Designing a minibinder for a peptidoglycan-associated protein from Nitrospirota

Target, the peptidoglycan-associated protein (possibly a single domain of it): MPSQPPSQPGVPPKSPEGQAPVAPSPQQKPTPRQPQPGIEPLKPEEVPSEKFGGSEGVPAQLQHVFFDFDRYTIRPDAVPVLQANARLLKTVYRDATVLIEGHCDERGTEEYNLVLGERRAQAVRQYLVDLGISPSRIQIVSYGEEKPFCREHGEPCWQQNRRGHFVLQKKM

Starting binder: MTPKERVRHDLGGIPSLVDVVRNMKKMSPDELREELANAQARLAASTNPIQRDYLRVAIKLLKRRLA

Backbone model:
């Protein structure tokens, strides 16, 4: 008996990666089966940004980032979004604070998803700090599965709910 | 140290719902009902959208615990 104690994966990593063929896979499993992140396309709504060449044709709104099932690792497709958000926070919104909301899809327990959402929000916050945003400008909250953006069952909807959601606060 | 200072986690003043849920598990039904009434009163008085969202979720969790 390998004196390895409770190495049983007590944490409910029922998510497959727990015992997958070990490929802790880069989250973005080989198949891009993930519907592309439901990042809201701000552009359709902020049409009259002609007055704002902000970052030169880029929408002047913070965009959200998305996560794989049961993960809180920043996905590669989130990197350019976070870089653009950081630029906005350093320029257009330099006098504002931001709230990062961590969200999960419905699978899992209430408390598990509150913790996971908190880890997601913390990971996003840390990334912005590493890009030079002062920690005092960033608040976080986890809503777990409790504030869904999509209520249907199925991966397209679950992907929309697995996010770090950016809320800009009034200037201080 | 007052109770509100104790609730101010390092979330920039927004209390952690993880902590809230864990505390609810230690509350009696009467304490839960009092917290629910307090949260409902705060929601009715609040005009801050961020606070309102937080309170709606806290209320949902309180009601679920009391059900």
């Amino acid at each position: 008996m390998p004196s390895q104690p409770p190495s049983q994966p007590g944490v409910p990593p029922k998510s497959p990666e727990g015992q997958a063929p070990v490929a802790p896979s880069p989250q973005q499993k080989p198949t891009p089966r993930q519907p592309q992140p439901g990042i809201e396309p701000l552009k359709p709504e902020e049409v009259p940004s002609e007055k704002f060449g902000g970052s030169e044709g880029v929408p002047a709104q913070l965009q959200h980032v998305f996560f794989d099932f049961d993960r809180y690792t920043i996905r590669p497709d989130a990197v350019p979004v976070l870089q653009a958000n950081a630029r906005l926070l350093k320029t257009v919104y330099r006098d504002a604070t931001v709230l990062i909301e961590g969200h999960c899809d419905e699978r899992g327990t209430e408390e598990y998803n509150l913790v996971l959402g908190e880890r997601r929000a913390q990971a996003v916050r840390q990334y912005l700090v590493d890009l030079g945003i002062s920690p005092s400008r960033i608040q976080i909250v986890s809503y777990g599965e409790e504030k869904p953006f999509c209520r249907e069952h199925g991966e397209p909807c679950w992907q929309q709910n697995r996010r770090g959601h950016f809320v800009l606060q009034k200037k201080m | 140290m007052t109770p509100k200072e104790r609730v101010r986690h390092d979330l920039g003043g927004i209390p952690s719902l993880v902590d809230v849920v864990r505390n609810m598990k230690k509350m009696s039904p009467d304490e839960l009902r009092e917290e629910l009434a307090n949260a409902q009163a705060r929601l009715a008085a609040s005009t801050n959208p961020i606070q309102r969202d937080y309170l709606r979720v806290a209320i949902k969790l309180l009601k679920r615990r009391l059900a």

All structures and binding effects here are model predictions, not experimental measurements.

Round 1. Which way does binding move when the starting binder takes Ile14Val/Ser46Glu? Result: predicted binding improves, and this variant becomes the current lead. The binder's Ile14, in a loop, lay against Leu99 and Val141 on the target's strands. The shorter valine gives up those contacts, but the binder repositions so that Leu11 in its first helix covers the same hydrophobic pair. Binder Asp10 also settles against target Gln139, while binder Leu61 leaves target Glu110. Position 46, in another loop, makes no lasting contact as serine or glutamate. The new seating may explain the gain, though neither swap can be credited alone.

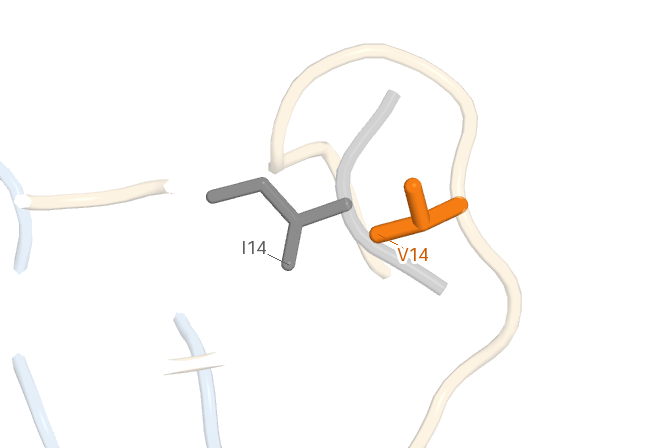
Ile14Val, with no target residue near enough to draw; close-ups show the old side chain in gray, the new one in orange and target residues in blue. In every panel, a dashed line is a polar contact in that particular model; the text counts only contacts that most of the models share.

Round 2. What happens to binding when the current lead carries Arg22Asn/Arg64His? Result: binding is predicted to deteriorate sharply. In the lead, Arg22 in the second helix forms a salt bridge with target Glu111, and Arg64 in the fourth helix bridges to target Glu110 and Glu146. The variant cannot be placed reliably on the target, so its contacts are unknown. Asparagine is neutral, histidine mostly so, and both are shorter than arginine. Losing positive charge opposite these glutamates is a plausible cause.

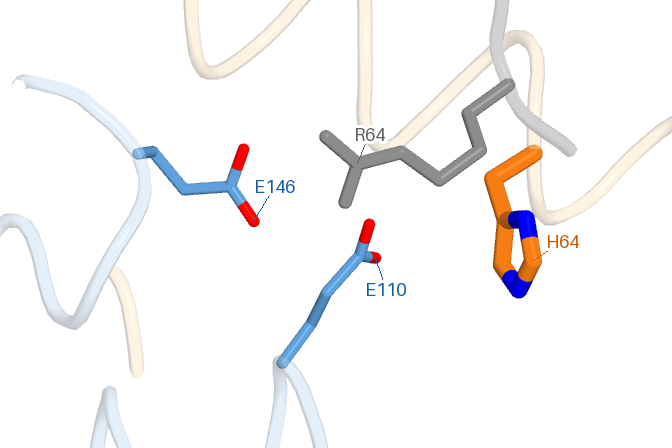
Arg64His, shown with target Glu110 and Glu146.

Round 3. Should Leu11Glu go forward into affinity maturation? Result: no; it is predicted to undermine binding. The binder's Leu11 covered target Leu99 and Val141, whereas glutamate only grazes target Gln139. Binder Asp10 also stops resting on Gln139, and binder Val18 loses target Glu118. A charged side chain is probably a poor substitute for leucine over this greasy patch.

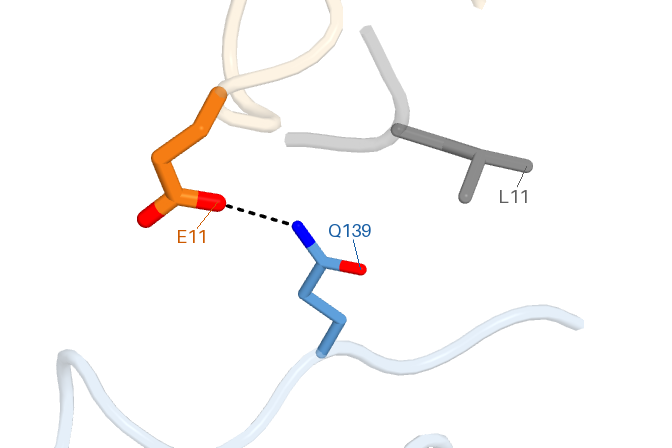
Leu11Glu, shown with target Gln139.

Round 4. What happens to binding in the Arg64Glu variant? Result: predicted binding drops steeply. The binder's salt bridges from position 64 to target Glu110 and Glu146 disappear, and the new carboxylate sits near the like charge of Glu110. The effects spread, with binder Asp10, Leu11 and Arg22 losing their packing on target Gln139, Leu99 and Glu111, respectively. This single swap shows that position 64 matters, most likely because attraction has become repulsion.

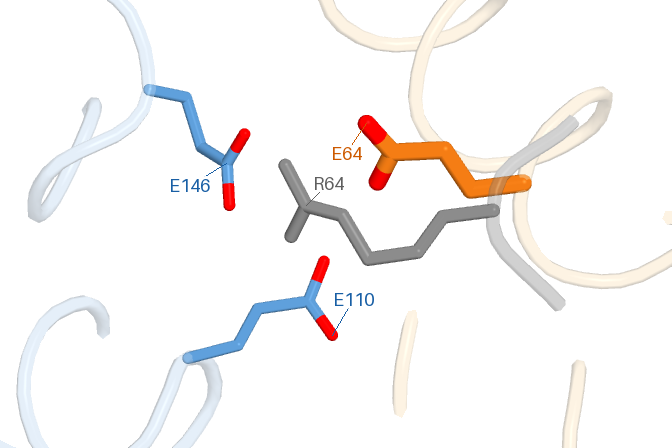
Arg64Glu, shown with target Glu110 and Glu146.

Round 5. In which direction does Leu11Pro/Leu17Gln take binding? Result: strongly downward, according to the prediction. Proline at binder position 11 leaves target Leu99 and Val141, only brushing Gln139, and may also disturb the first helix. Leu17, in the binder's second helix, lay against target Leu114 and Tyr143. Glutamine keeps Leu114, trades Tyr143 for Ser142, and makes hydrogen bonds involving target Glu118 and the Ser142 backbone. As the binder shifts, its Val18 and Val21 slide off Leu114, with Val21 moving onto target Glu111 and Val115. The new polar bonds apparently fail to repay the lost hydrophobic packing, but each swap's share is unknown.

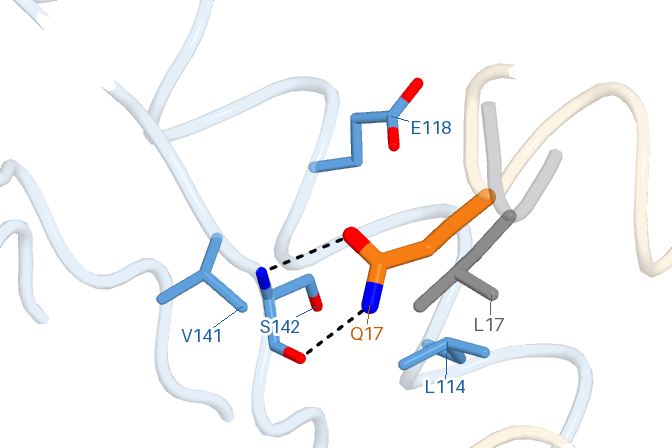
Leu17Gln, shown with target Leu114, Glu118, Val141 and Ser142.

Round 6. How does binding respond when the binder carries Val18Ser/Asp53Glu? Result: it is expected to weaken greatly. In the lead, Val18 of the second helix nestles against Leu114, Val115 and Glu118 on a target helix. Asp53 of the fourth helix pairs with target Lys147, despite lying near target Glu101. No dependable binding arrangement emerges for the variant. Serine offers less nonpolar surface than valine, while glutamate keeps the charge but extends it farther, so either swap could be responsible.

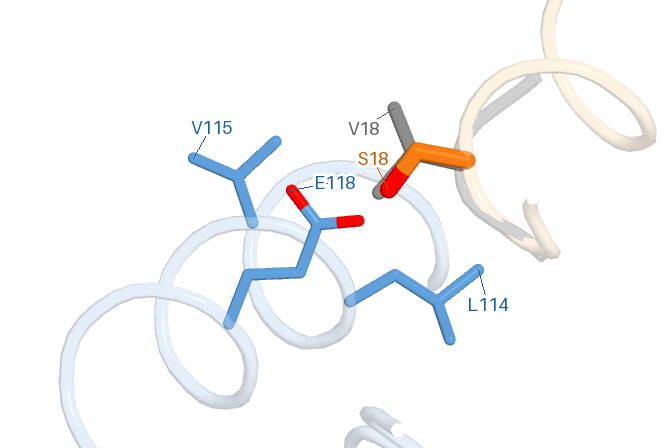
Val18Ser, shown with target Leu114, Val115 and Glu118.

Round 7. Does Lys60Arg/Leu61Tyr belong in affinity maturation? Result: no; predicted binding suffers badly. Both residues lie in the binder's fourth helix and face target Glu146. Lys60 forms a salt bridge with it and a hydrogen bond to its backbone, while Leu61 rests against it. The variant's position on the target is too uncertain to read. Arginine preserves the charge, but both replacements are bulkier and may crowd this spot.

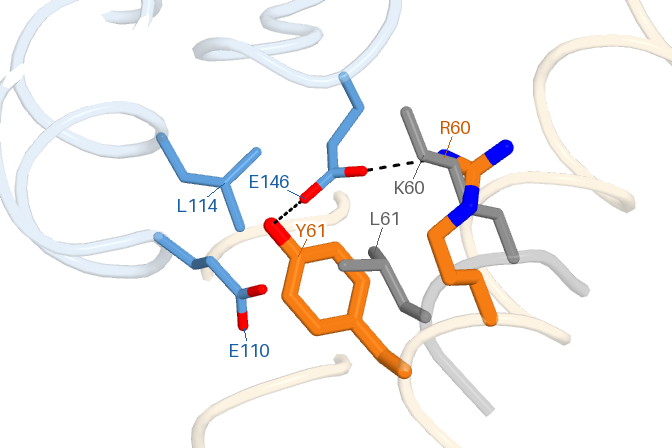
Lys60Arg/Leu61Tyr, shown with target Glu110, Leu114 and Glu146.

Round 8. What becomes of binding in the Leu17Met/Arg64His variant? Result: the model has it falling a long way. Methionine at binder position 17 retains leucine's contacts with target Leu114 and Tyr143. His64, however, holds on to neither target Glu110 nor Glu146. The binder moves, bringing its Leu61 onto Glu110 but taking Leu11 off target Leu99 and Val141, and Val18 off target Glu118. In light of round 4, the missing salt bridges are the likelier cause, although methionine is not tested alone.

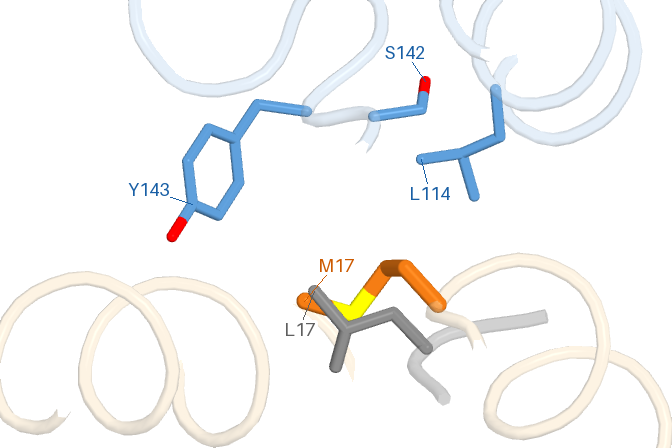
Leu17Met, shown with target Leu114, Ser142 and Tyr143.

Round 9. Which way does binding go with Asp10Met/Val18Tyr? Result: predicted binding deteriorates greatly. The binder's Asp10 touched target Gln139 and shared a backbone hydrogen bond with it, while methionine makes no lasting contact. Tyrosine at binder position 18 keeps target Val115 but exchanges Leu114 and Glu118 for Glu111. In the altered seating, binder Val21 also leaves Leu114, and Leu11 leaves target Leu99 and Val141. The ring may be too large for valine's place. Together with round 6, this hints that position 18 suits a compact hydrophobic residue, though both tests include another swap.

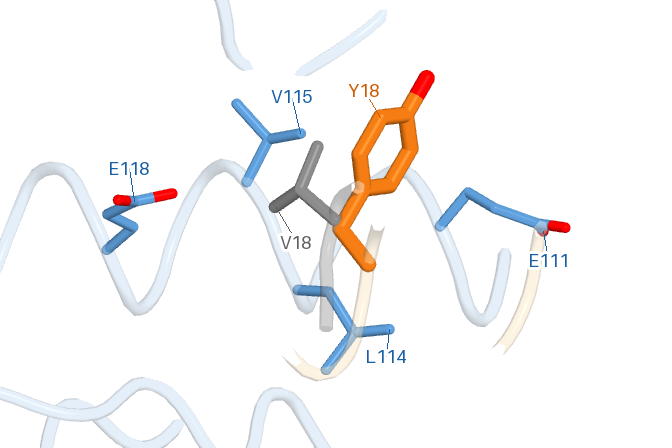
Val18Tyr, shown with target Glu111, Leu114, Val115 and Glu118.

Round 10. What happens to binding when the binder carries Arg22Glu? Result: it is predicted to deteriorate. The binder's Arg22 lay along target Glu111 and formed a salt bridge with it. Glutamate puts a negative charge beside that acid instead, and the binder shifts. Repulsion probably contributes, although the predicted penalty is smaller than for the same reversal at position 64.

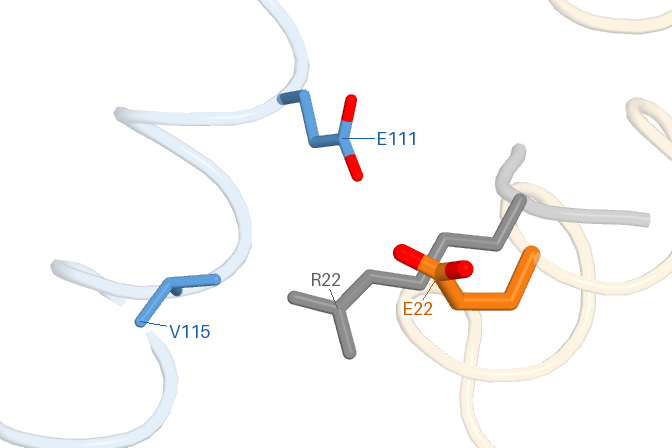
Arg22Glu, shown with target Glu111 and Val115.

Round 11. Should Val7Ile/Arg64Asp be taken into affinity maturation? Result: no; it is expected to undermine binding severely. Val7, in the binder's first helix, rested on target Gln122, whereas isoleucine just skims target Ile140. Asp64 forfeits the salt bridges to target Glu110 and Glu146 and sits close to the negative charge of Glu110. As the binder moves, its Val21 gains target Glu111 and its Val57 gains target Lys147. Meanwhile its Leu11 loses target Leu99 and Val141, and its Arg22 stops packing on Glu111. The resemblance to round 4 points to the acid at position 64, leaving isoleucine's effect unresolved.

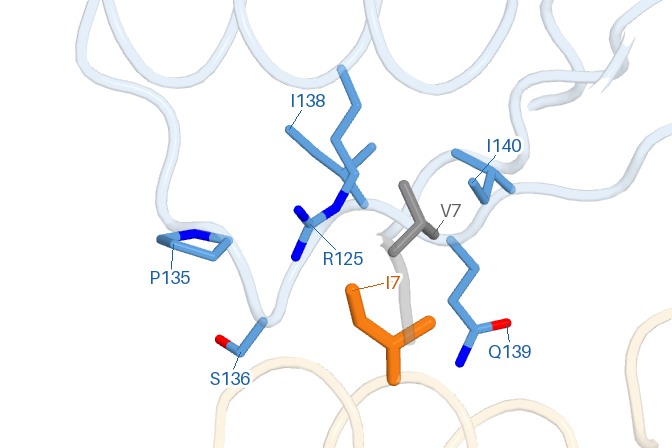
Val7Ile, shown with nearby target residues including Arg125, Gln139 and Ile140.

Round 12. What happens to binding in the Pro15Gly variant? Result: predicted binding goes up, and this becomes the current lead. Pro15, in the loop before the binder's second helix, had no stable contact, and glycine only lightly meets target Val141. The larger changes are elsewhere. Binder Val14 and Tyr54 now pack against Val141, and binder Val21 reaches target Glu110. Binder Leu11 releases target Leu99 and Val141, and Asp10 no longer rests on target Gln139. Replacing rigid proline with flexible glycine may let the loop settle more favorably. Leu11's contacts are evidently dispensable in this arrangement, where other residues cover the patch.

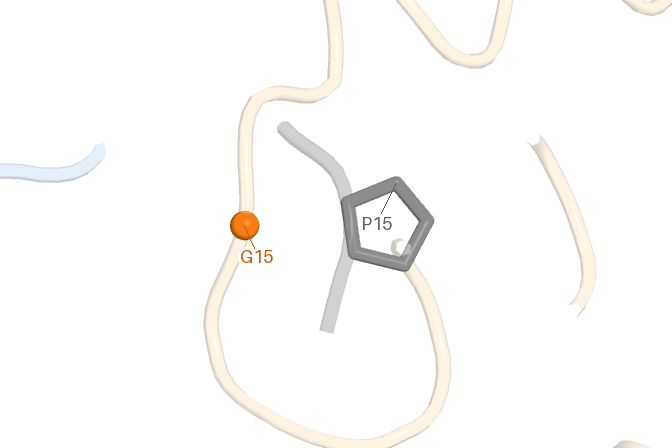
Pro15Gly, with no target residue near enough to draw.

Round 13. In which direction does Gly15Asp/Arg64Lys move binding? Result: far downward, by prediction. Aspartate at binder position 15 loses glycine's faint contact with target Val141. Lys64 keeps the salt bridges to target Glu110 and Glu146, though binder Val21 and Leu61 both come away from Glu110. These modest changes do not readily explain so large a fall. The loop may need glycine's freedom, or lysine may be an imperfect stand-in for arginine.

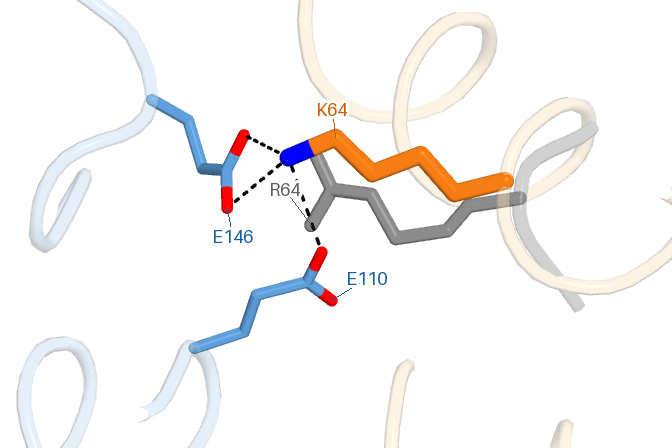
Arg64Lys, shown with target Glu110 and Glu146.

Round 14. How does binding fare when the binder carries Ser16Ile? Result: it is predicted to weaken drastically. Ser16, in the loop just ahead of the binder's second helix, hydrogen-bonds to target Glu118. With isoleucine, the model finds no convincing placement on the target. Isoleucine has no hydroxyl and adds branched bulk beside a charged group, which probably explains the loss. Serines in such positions can also cap the following helix.

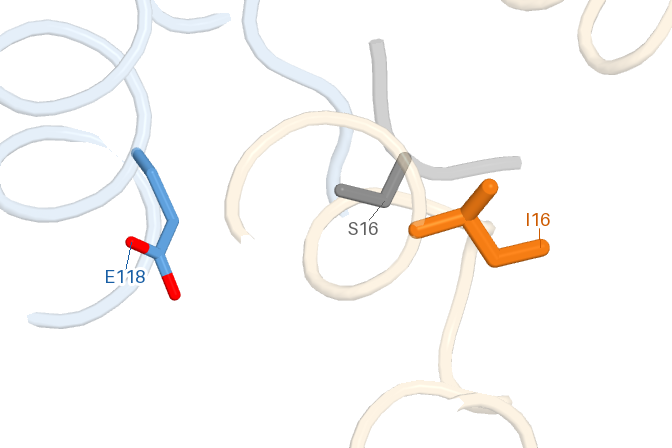
Ser16Ile, shown with target Glu118.

Round 15. Should Asp19Ala go into affinity maturation? Result: it is optional; predicted binding is about the same, and the current lead is kept. Position 19 lies in the binder's second helix, but neither aspartate nor alanine engages the target consistently. Removing a charge that has no partner across the interface seems to matter little.

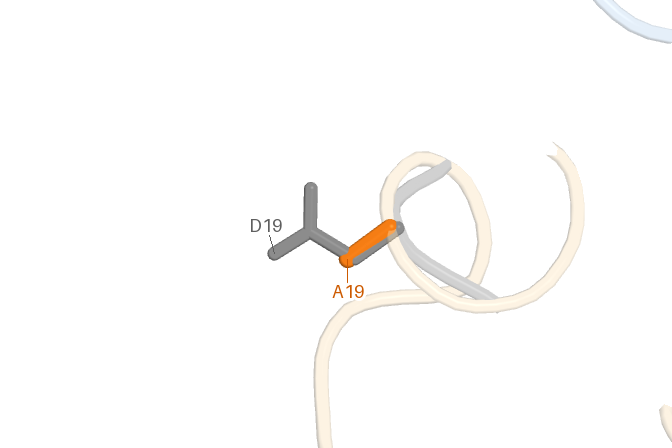
Asp19Ala, with no target residue near enough to draw.

Round 16. What happens to binding in the Thr47Lys variant? Result: it is expected to stay roughly level, so the swap is not carried forward. Neither threonine nor lysine in this binder loop makes lasting contact with the target. The added positive charge presumably does little because it finds no target acid to pair with.

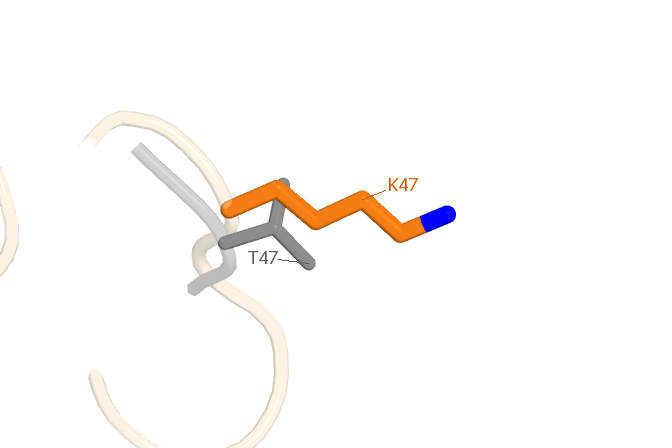
Thr47Lys, with no target residue near enough to draw.

The best design overall is the lead from round 12, carrying Ile14Val/Pro15Gly/Ser46Glu. It is predicted to bind better than the starting binder, and its interface is modelled with confidence.

Final binder: MTPKERVRHDLGGVGSLVDVVRNMKKMSPDELREELANAQARLAAETNPIQRDYLRVAIKLLKRRLA

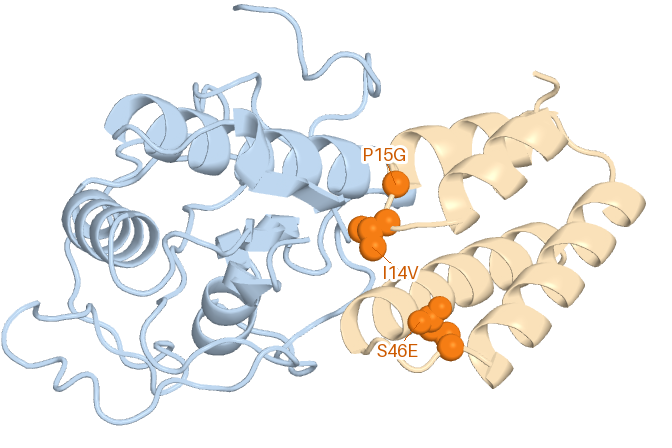
The whole final complex, with the target in pale blue, the binder in pale orange and the side chains that differ from the start as orange spheres.

What does this target want from a binder? The predictions favor a hydrophobic center with well-placed charges around it. The binder's Leu17, Val18 and Val21 cover target Leu114, with Val18 also on Val115. Binder Leu17, Tyr54 and Val57 meet target Tyr143, while Val14 and Tyr54 cover target Val141. Binder Ile50 rests on target Leu99, Val167 and Gln169. Nonpolar side chains of about the present size look safest here, although several of these positions are never varied.

Around that center, the predictions favor Arg64 opposite target Glu110 and Glu146, Lys60 opposite Glu146, and Arg22 and Lys25 opposite Glu111, with the binder's Asp53 facing target Lys147. In the binder's loop, they favor flexible glycine at 15 and a small hydrogen-bonding serine at 16 for target Glu118. Positions 19 and 47 tolerate the swaps tried. The clearest things to avoid are acids at binder positions 22 and 64, a bulky hydrophobe at 16, and an acid at 11 when it covers the hydrophobic strand patch. On the weaker evidence of paired swaps, the predictions also discourage polar residues at 17 and 18 and extra bulk at 18, 60 and 61.